A single tyrosine on one of the target's helices lay at the heart of this site, with binder side chains gathered around its ring. The target was a DUF2249 domain-containing protein from Micrococcales, possibly just one domain of it, and the binder was a 94-residue minibinder.

The target's sequence: MSSEAALPDPVDDSGSLDLDVRTLPHGARHDVIFARLQALADGETFVIRNDHDPKPLRYQTEALWPGAFEWTYLEAGPLQWRVAITRAD

The starting binder's sequence: GPPPKREKISEKDIEEIVKIVDENKEEYGLNVKISDLRNAMLRGKKTGKLSFFKEDDDIFVKAFDGNTTYIVYIDKKTGEVIASPDPSEYDSLV

Predicted starting complex, target first:
């Protein structure tokens, strides 16, 4: 019935912004992820996808840059974690 | 969510962490000298160059001894232990 008057699709950048850690070469993962975090502009979001809770990464970023990033769990396991990391300053 | 709560490390905490790392070196292939790790945490505590997070089932330490940064992560629920100045071990930390 309504197909010829389709509304514009909402902006959906969740999947296009995901960095799937499992696709990164061994030995490069930490450096790639940290480079992405440091490249975030104020208010910009980077989504990490992994097969475990990235708690060690969260501790590291808080140690290096207290309060600089906000973490929002989009998906919290048990098989997949998707975490939005937003530059807060 | 809220950031992990930074804690003040005690010498008792340092000895507990060192013991856990030492007991798990073989199982997890940890390539760290225990005396170097202990001294880095003691030096980092003294100089304020140490970050310590202790949550329900996790321990994380980052300690700088003036030359080398050491990272320890302990998941008490699974028994997983990471302790490394080696950048190649950092893949385990993401």

The structures and binding effects I describe, however plausible, were all predicted rather than measured.

That tyrosine was Tyr59. The binder's strands lay against its helix, touching it through Phe53, Glu55, Asp58, Phe60 and Tyr73. The binder's N-terminal loop ran past target Arg58 and Glu62, while its C-terminal tail reached the region around target His30. Each step edited the best binder so far, which I call the current lead.

The first step paired F64K, on the binder's second strand, with K76R, in a loop. Neither old residue had a lasting contact with the target. If both edits were introduced, the prediction went, binding would improve. The new residues also stayed clear, although binder Val94 now rested against target Arg29. The contacts offered no clear explanation, and neither edit could be credited alone. Both were carried forward.

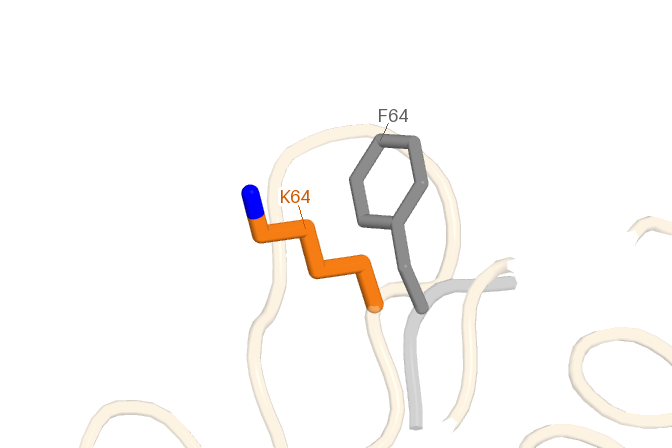
The F64K edit, with no target residue near enough to draw; close-ups show old side chains in gray, new ones in orange and target residues in blue. Here and below, any dashes link polar atoms that lie close in one sampled model; only those that persist from model to model count as bonds in the text.

Next came S84P, at a binder loop serine that made no regular contact with the target. Under this edit, the predicted affinity moved upward. The proline made no such contact either, but elsewhere binder Tyr73 met target Lys55 and binder Glu55 lost a salt bridge to it, among other shifts. Proline restricts the backbone, so it may have steadied the approach to the tail. S84P joined the current lead.

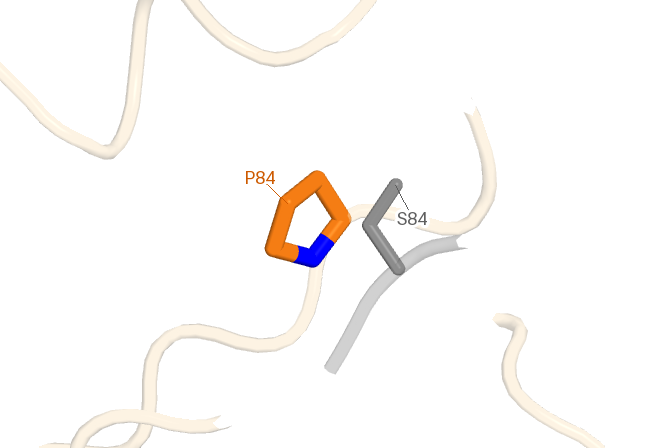
The S84P edit, with no target residue within drawing range.

Step three was D58S, on the second strand, where binder Asp58 had formed a salt bridge with target Lys55 and a hydrogen bond with Tyr59. With serine, the modelled binder appeared to hold the target about as tightly. Ser58 hydrogen-bonded to both residues, which probably made up for the missing charge. The current lead kept its aspartate.

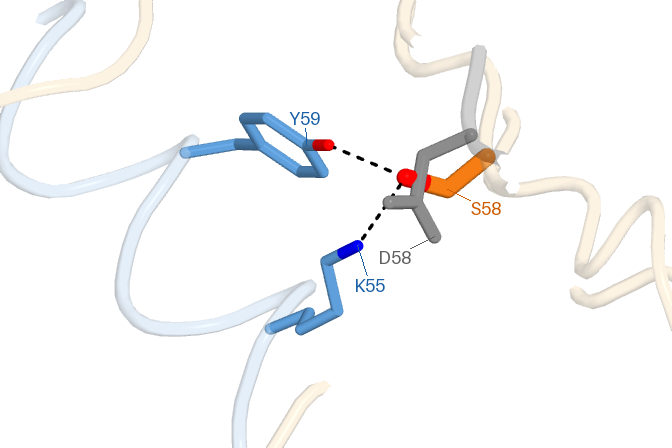
The D58S edit beside target Lys55 and Tyr59.

Step four combined E55K and V94I. Glu55, on the binder's first strand, had hydrogen-bonded to target Tyr59, while the terminal Val94 had nestled against target His30 and Ile33, its backbone bonded to Asn50 and His52. With these edits in place, the binder was predicted to underperform the current lead badly. No reliable bound arrangement emerged, so there were no contacts to interpret. Repulsion from target Lys55 or crowding at the tail might have been responsible.

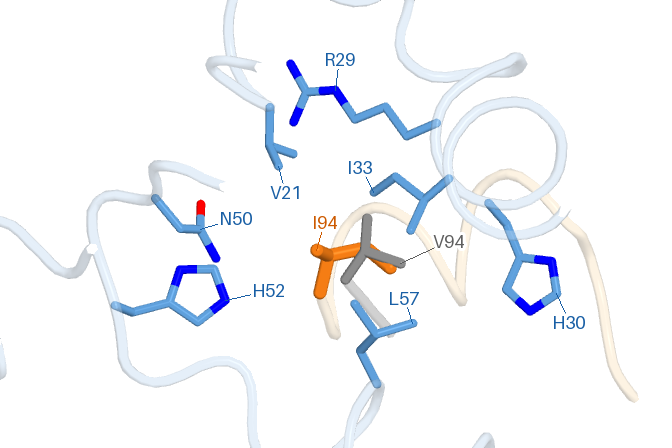
The V94I edit among target Val21, Arg29, His30, Ile33, Asn50, His52 and Leu57.

In step five, E55W alone replaced that same glutamate beside target Tyr59, and the computed affinity fell. Tryptophan still lay against the ring but made no hydrogen bond. I inferred that extra bulk was a poor substitute for a polar partner here.

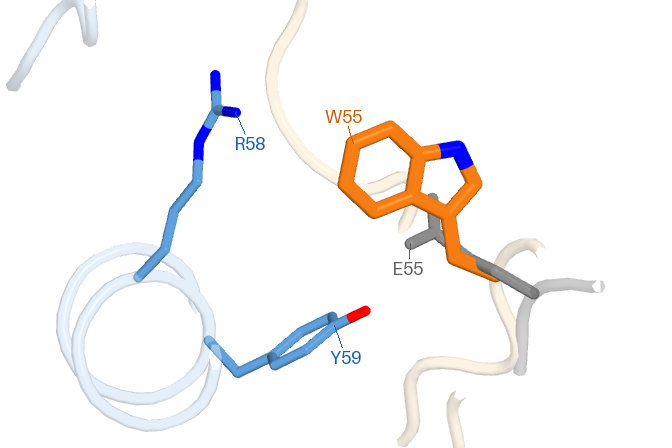
The E55W edit with target Arg58 and Tyr59.

Step six changed both ends, with P4S and V94Y. Binder Pro4 had leaned on target Arg58, Tyr59 and Glu62, and Val94 on His30 and Ile33. What happened to predicted binding was that it went down sharply. Ser4 kept only Tyr59, and binder Gly1 lost its bonds to target Arg58 and Trp71. Tyr94 reached target Phe34 and Gln60 but gave up Ile33 and the bond to His52. A poorer fit at either end could have caused the drop.

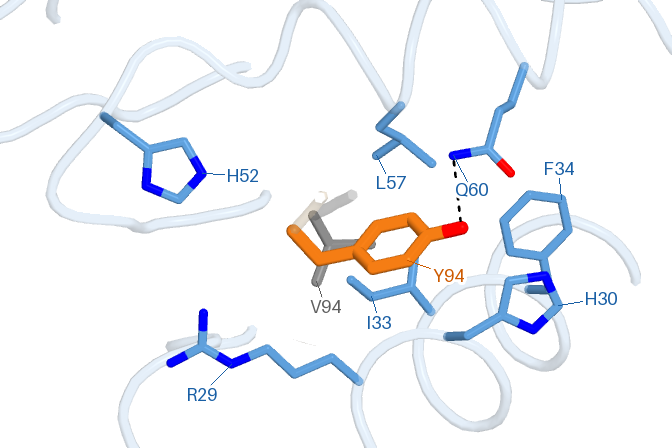
The V94Y edit among target Arg29, His30, Ile33, Phe34, His52, Leu57 and Gln60.

Then came D91Y, in the tail, where binder Asp91 had hydrogen-bonded to the backbone of target Gly27, Arg29 and His30. If tyrosine was introduced, binding was expected to weaken greatly. It only grazed target His26, Arg29 and His30, and binder Val94 slipped off His30 too. A small carboxylate suits the exposed backbone amides where a helix begins, and a bulky ring presumably could not fill that role.

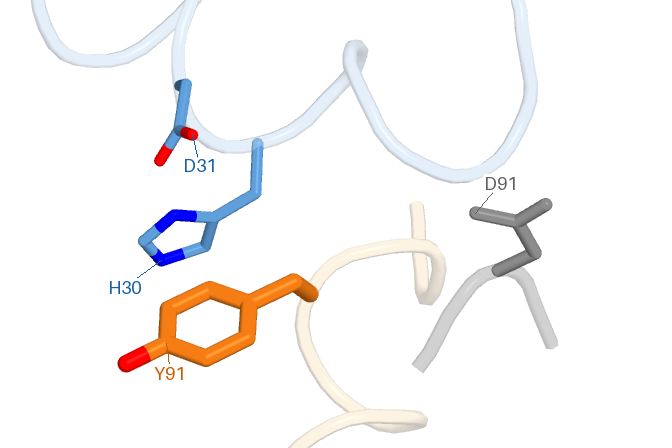
The D91Y edit near target His30 and Asp31, with the old binder laid onto the new pose.

Step eight, D58K, returned to the aspartate that paired with target Lys55 and Tyr59. Under this edit, the predicted affinity moved steeply downward, and the binder could not be placed on the target with any certainty. Since neutral serine had been tolerated, the likely trouble was a long, positive side chain facing the target's lysine.

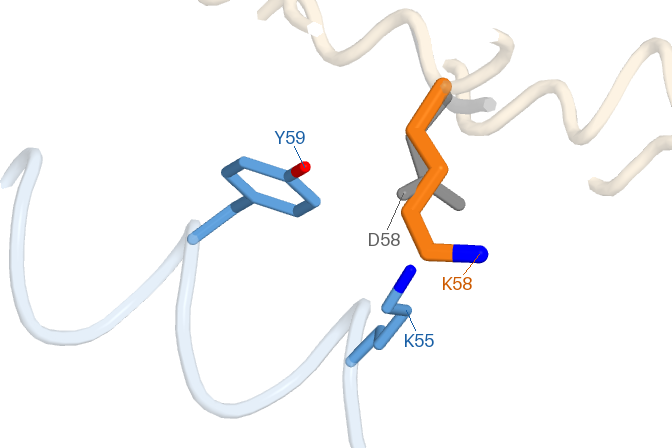
The D58K edit near target Lys55 and Tyr59, with the variant laid onto the earlier design's pose.

Step nine brought P3R and E89A, both in loops. Binder Pro3 had rested on target Glu62, while Glu89 had no consistent partner. With these edits, the binder appeared in the prediction to bind about as tightly. Arg3 formed salt bridges with target Glu62 and Glu70 and bonded to the backbone of Phe69, and Ala89 stayed free. However, the binder's ends lost bonds to target Trp71 and Asn50, perhaps cancelling the gain. Neither edit was kept.

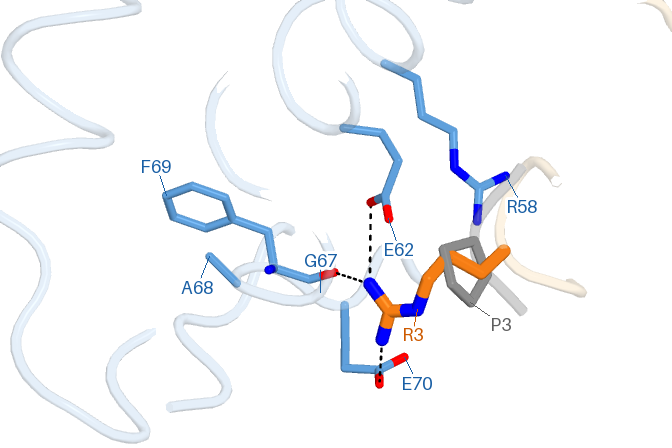
The P3R edit with target Arg58, Glu62, Gly67, Ala68, Phe69 and Glu70.

Step ten was K62M, on the second strand, where the lysine had only brushed target Leu64. With methionine in place, the binder was predicted to outperform the current lead. Met62 settled against target Ala63 and Leu64, and its flexible, nonpolar chain probably suited that hydrophobic patch better than a charged one. Contacts shifted at both ends too, with binder Asp91 adding a bond to the backbone of target Ala28. This variant became the current lead.

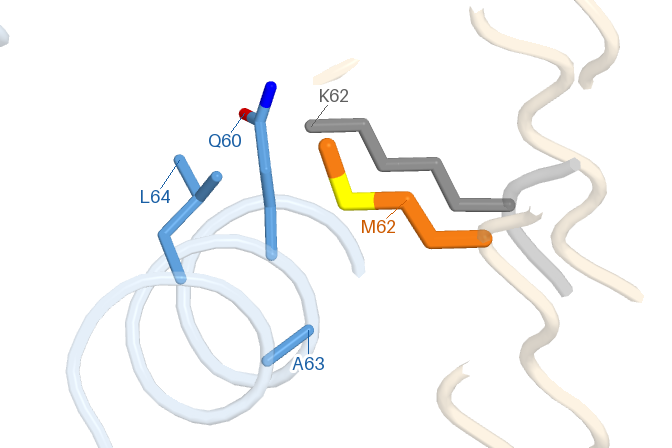
The K62M edit facing target Gln60, Ala63 and Leu64.

It was through P3Y that the binder was modified next, at a proline now just skimming target Arg58 and Glu62, and its computed affinity held steady. Tyr3 lay against target Glu62 and Gly67, but binder Gly1 lost its bond to Trp71. As with arginine, this looked like an even trade, and the proline stayed.

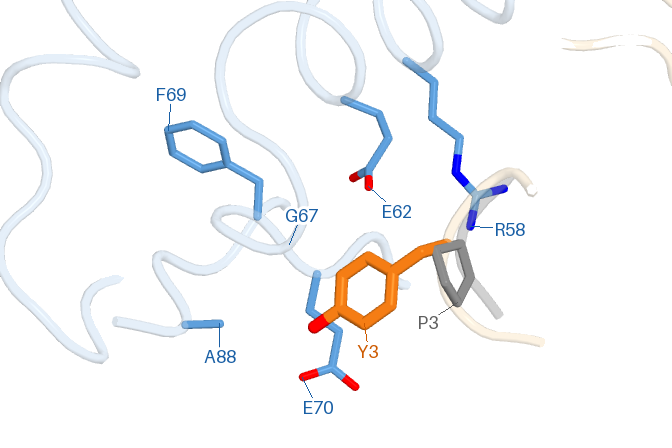
The P3Y edit with target Arg58, Glu62, Gly67, Phe69, Glu70 and Ala88.

Step twelve, P85S, altered a loop proline that sat off the interface. Predicted binding stayed put. Serine found no partner on the target either, which plausibly explained the indifference, and the current lead stood.

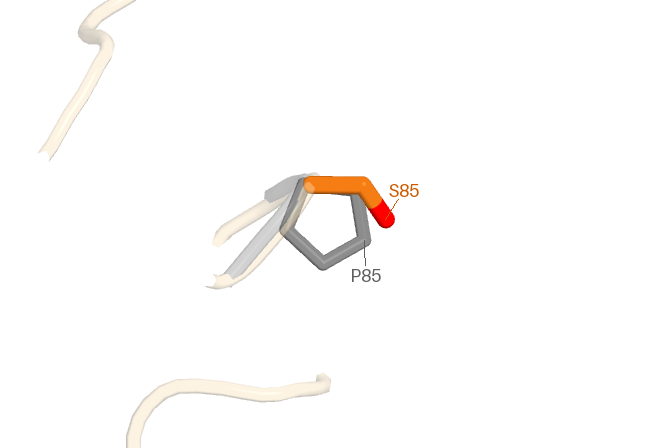
The P85S edit, with no target residue close enough to show.

Step thirteen joined G1N to Y73Q. Binder Gly1 had paired its backbone with that of target Trp71, and binder Tyr73, on the third strand, had covered target Lys55, Pro56 and Tyr59. If both edits were made, binding was predicted to weaken. Asn1 kept the pairing and also reached the target's own Tyr73. Gln73 lost touch with Lys55, and binder Asp91 lost its bonds to target Ala28 and His30. Removing the aromatic ring may have been costly, but the edits were not tested separately.

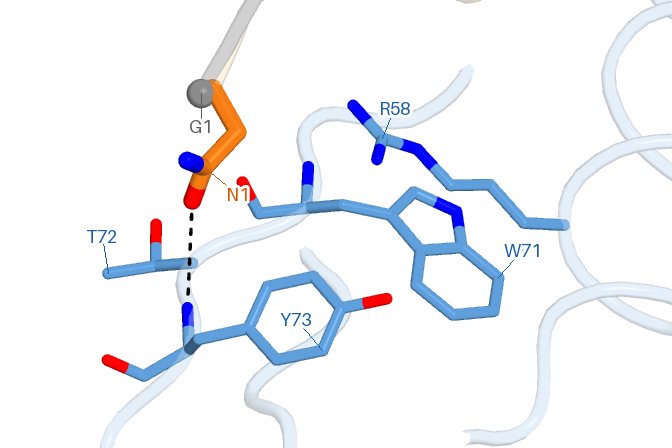
The G1N edit with target Arg58, Trp71, Thr72 and Tyr73.

Step fourteen tried R6Y with M62I. Arg6, in the binder's N-terminal loop, had bonded to the backbone of target Glu62, and Met62 had covered Ala63 and Leu64. Under this pair, the modelled affinity moved far downward. Tyr6 kept the bond and met target Pro66, but Ile62 scarcely reached Ala63, and binder Ser51 came away from that alanine. Looser packing along the helix was a possible cause, and either edit might have produced it.

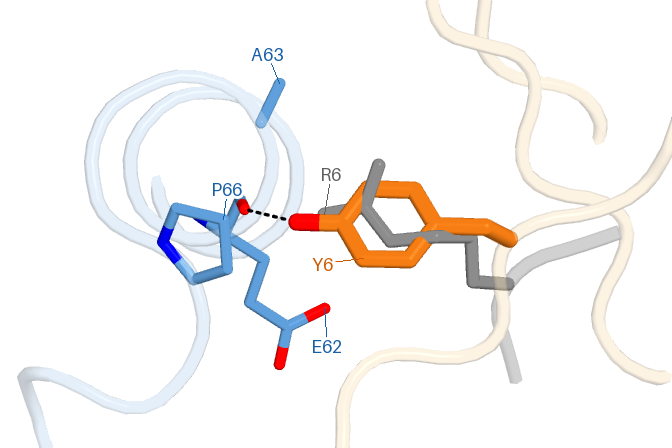
The R6Y edit beside target Glu62, Ala63 and Pro66.

In step fifteen, M62A replaced the methionine over target Ala63 and Leu64, and I71F replaced a third-strand isoleucine that had lightly touched target Gln60. With both, the modelled binder appeared to bind just about as tightly. Ala62 made little contact, while Phe71 pressed against Gln60 and Leu64. The ring may have compensated by covering the patch from the neighboring strand. The current lead was unchanged.

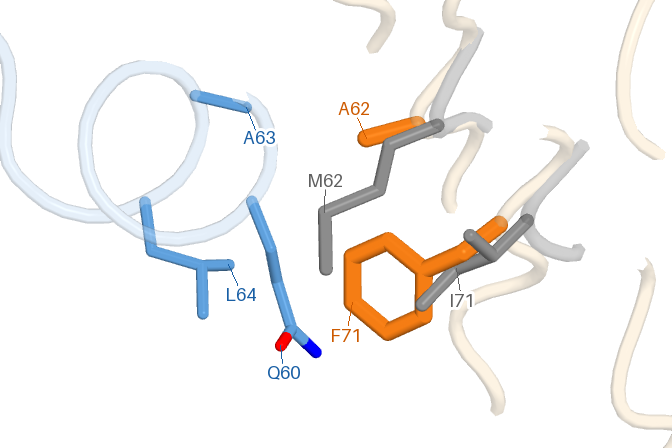
The M62A and I71F edits facing target Gln60, Ala63 and Leu64.

Step sixteen was K54Q, at a first-strand lysine with no persistent target contact. With glutamine in place, the binder was predicted to match the current lead. The new side chain was equally unengaged, presumably pointing away from the site, although binder Phe60 gained contact with target Pro56. The edit was set aside.

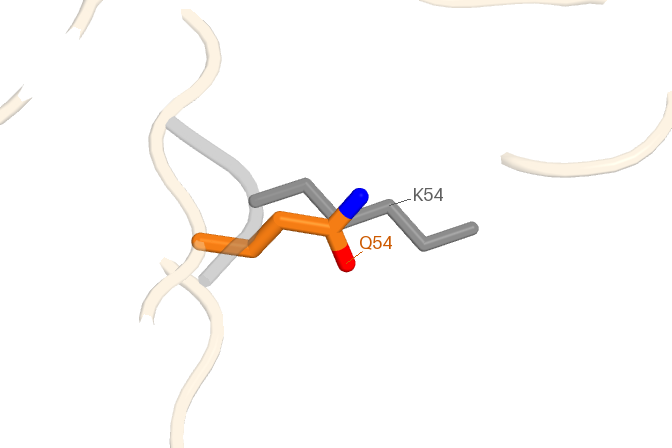
The K54Q edit, with no target residue near enough to appear.

The binder was then modified through D57Y and D58I. Its loop residue Asp57 had grazed target Lys55, and Asp58 had bonded to Lys55 and Tyr59. The computed affinity fell a long way. Tyr57 found no stable contact, and Ile58 touched both of the aspartate's partners without a salt bridge or hydrogen bond. That fitted a preference for a small polar residue at position 58, though D57Y may have contributed.

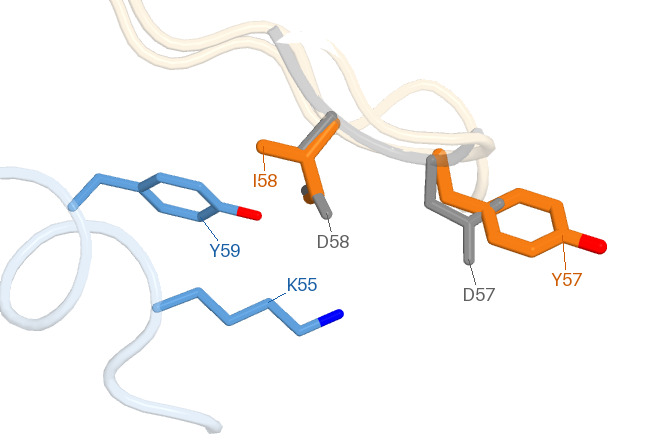
The D58I and D57Y edits beside target Lys55 and Tyr59.

Step eighteen combined K33S, at a loop lysine off the interface, with M62I, again replacing the methionine on target Ala63 and Leu64. What happened to predicted binding was that it stayed roughly put, and neither edit was adopted. Ser33 remained uninvolved, and Ile62 only brushed Ala63, so the contacts did not explain the tolerance. The result suggested that step fourteen's drop had involved R6Y, alone or in combination.

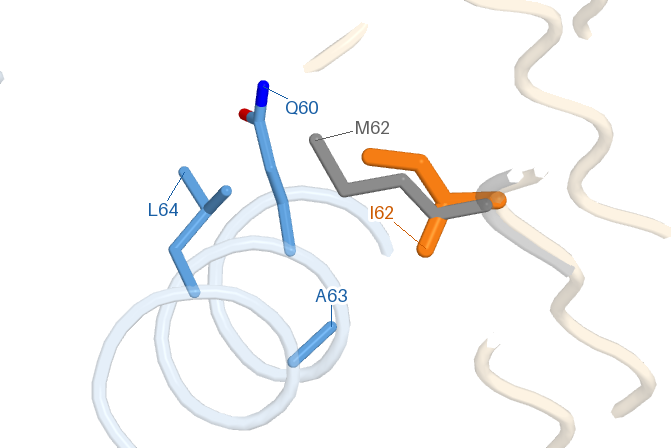
The M62I edit with target Gln60, Ala63 and Leu64.

Step nineteen made K12E in the binder's first helix and S88D in a loop, where neither old residue had engaged the target. If these edits were introduced, binding was expected to stay about the same. Both acids remained out of steady contact, probably too far away to matter, and the current lead stood.

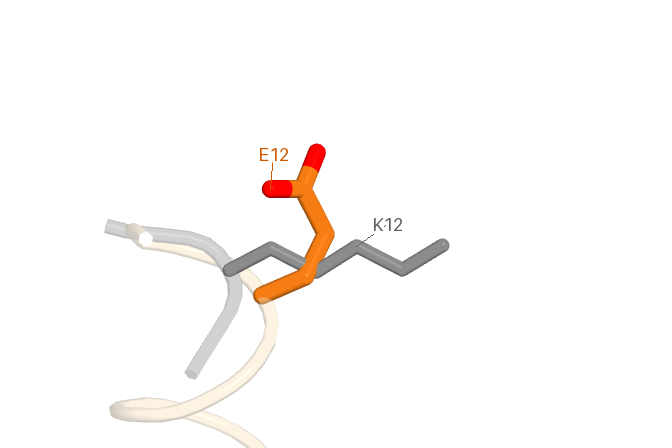
The K12E edit, with no target residue close enough to draw.

The best design overall was therefore the one from step ten, carrying F64K, K76R, S84P and K62M. It was predicted to bind far better than the start, and its interface was modelled with confidence.

Its sequence: GPPPKREKISEKDIEEIVKIVDENKEEYGLNVKISDLRNAMLRGKKTGKLSFFKEDDDIFVMAKDGNTTYIVYIDRKTGEVIAPPDPSEYDSLV

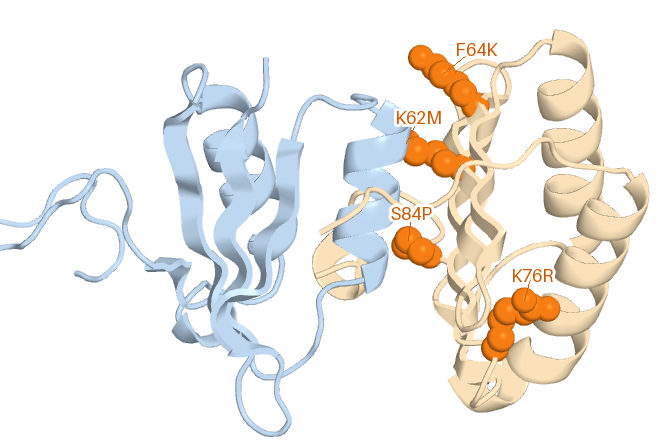
The whole final complex, with the target in pale blue, the binder in pale orange and the side chains that differ from the start as orange spheres.

So what did this target want from a binder? Around target Tyr59 and Lys55, the predictions favored polar partners: glutamate at binder position 55, and aspartate or serine at 58. The best design surrounded these with Pro4 and the rings of Phe53, Phe60 and Tyr73, though none of those was tested alone. Over target Ala63 and Leu64, the predictions favored nonpolar cover, with methionine preferred to lysine at binder position 62, and Ala62 with Phe71 a comparable alternative. In the tail, they favored binder Asp91 against the backbone from target Gly27 to His30, with Leu93 and Val94 adding packing and backbone bonds.

They argued against lysine at binder position 58, tryptophan at 55 and tyrosine at 91. Less certainly, because the edits came in pairs, they discouraged enlarging Val94 or replacing Arg6 with tyrosine. Extra contacts at position 3 brought no predicted gain. On the whole, the predictions favored keeping the polar anchors and covering the hydrophobic patch beside them.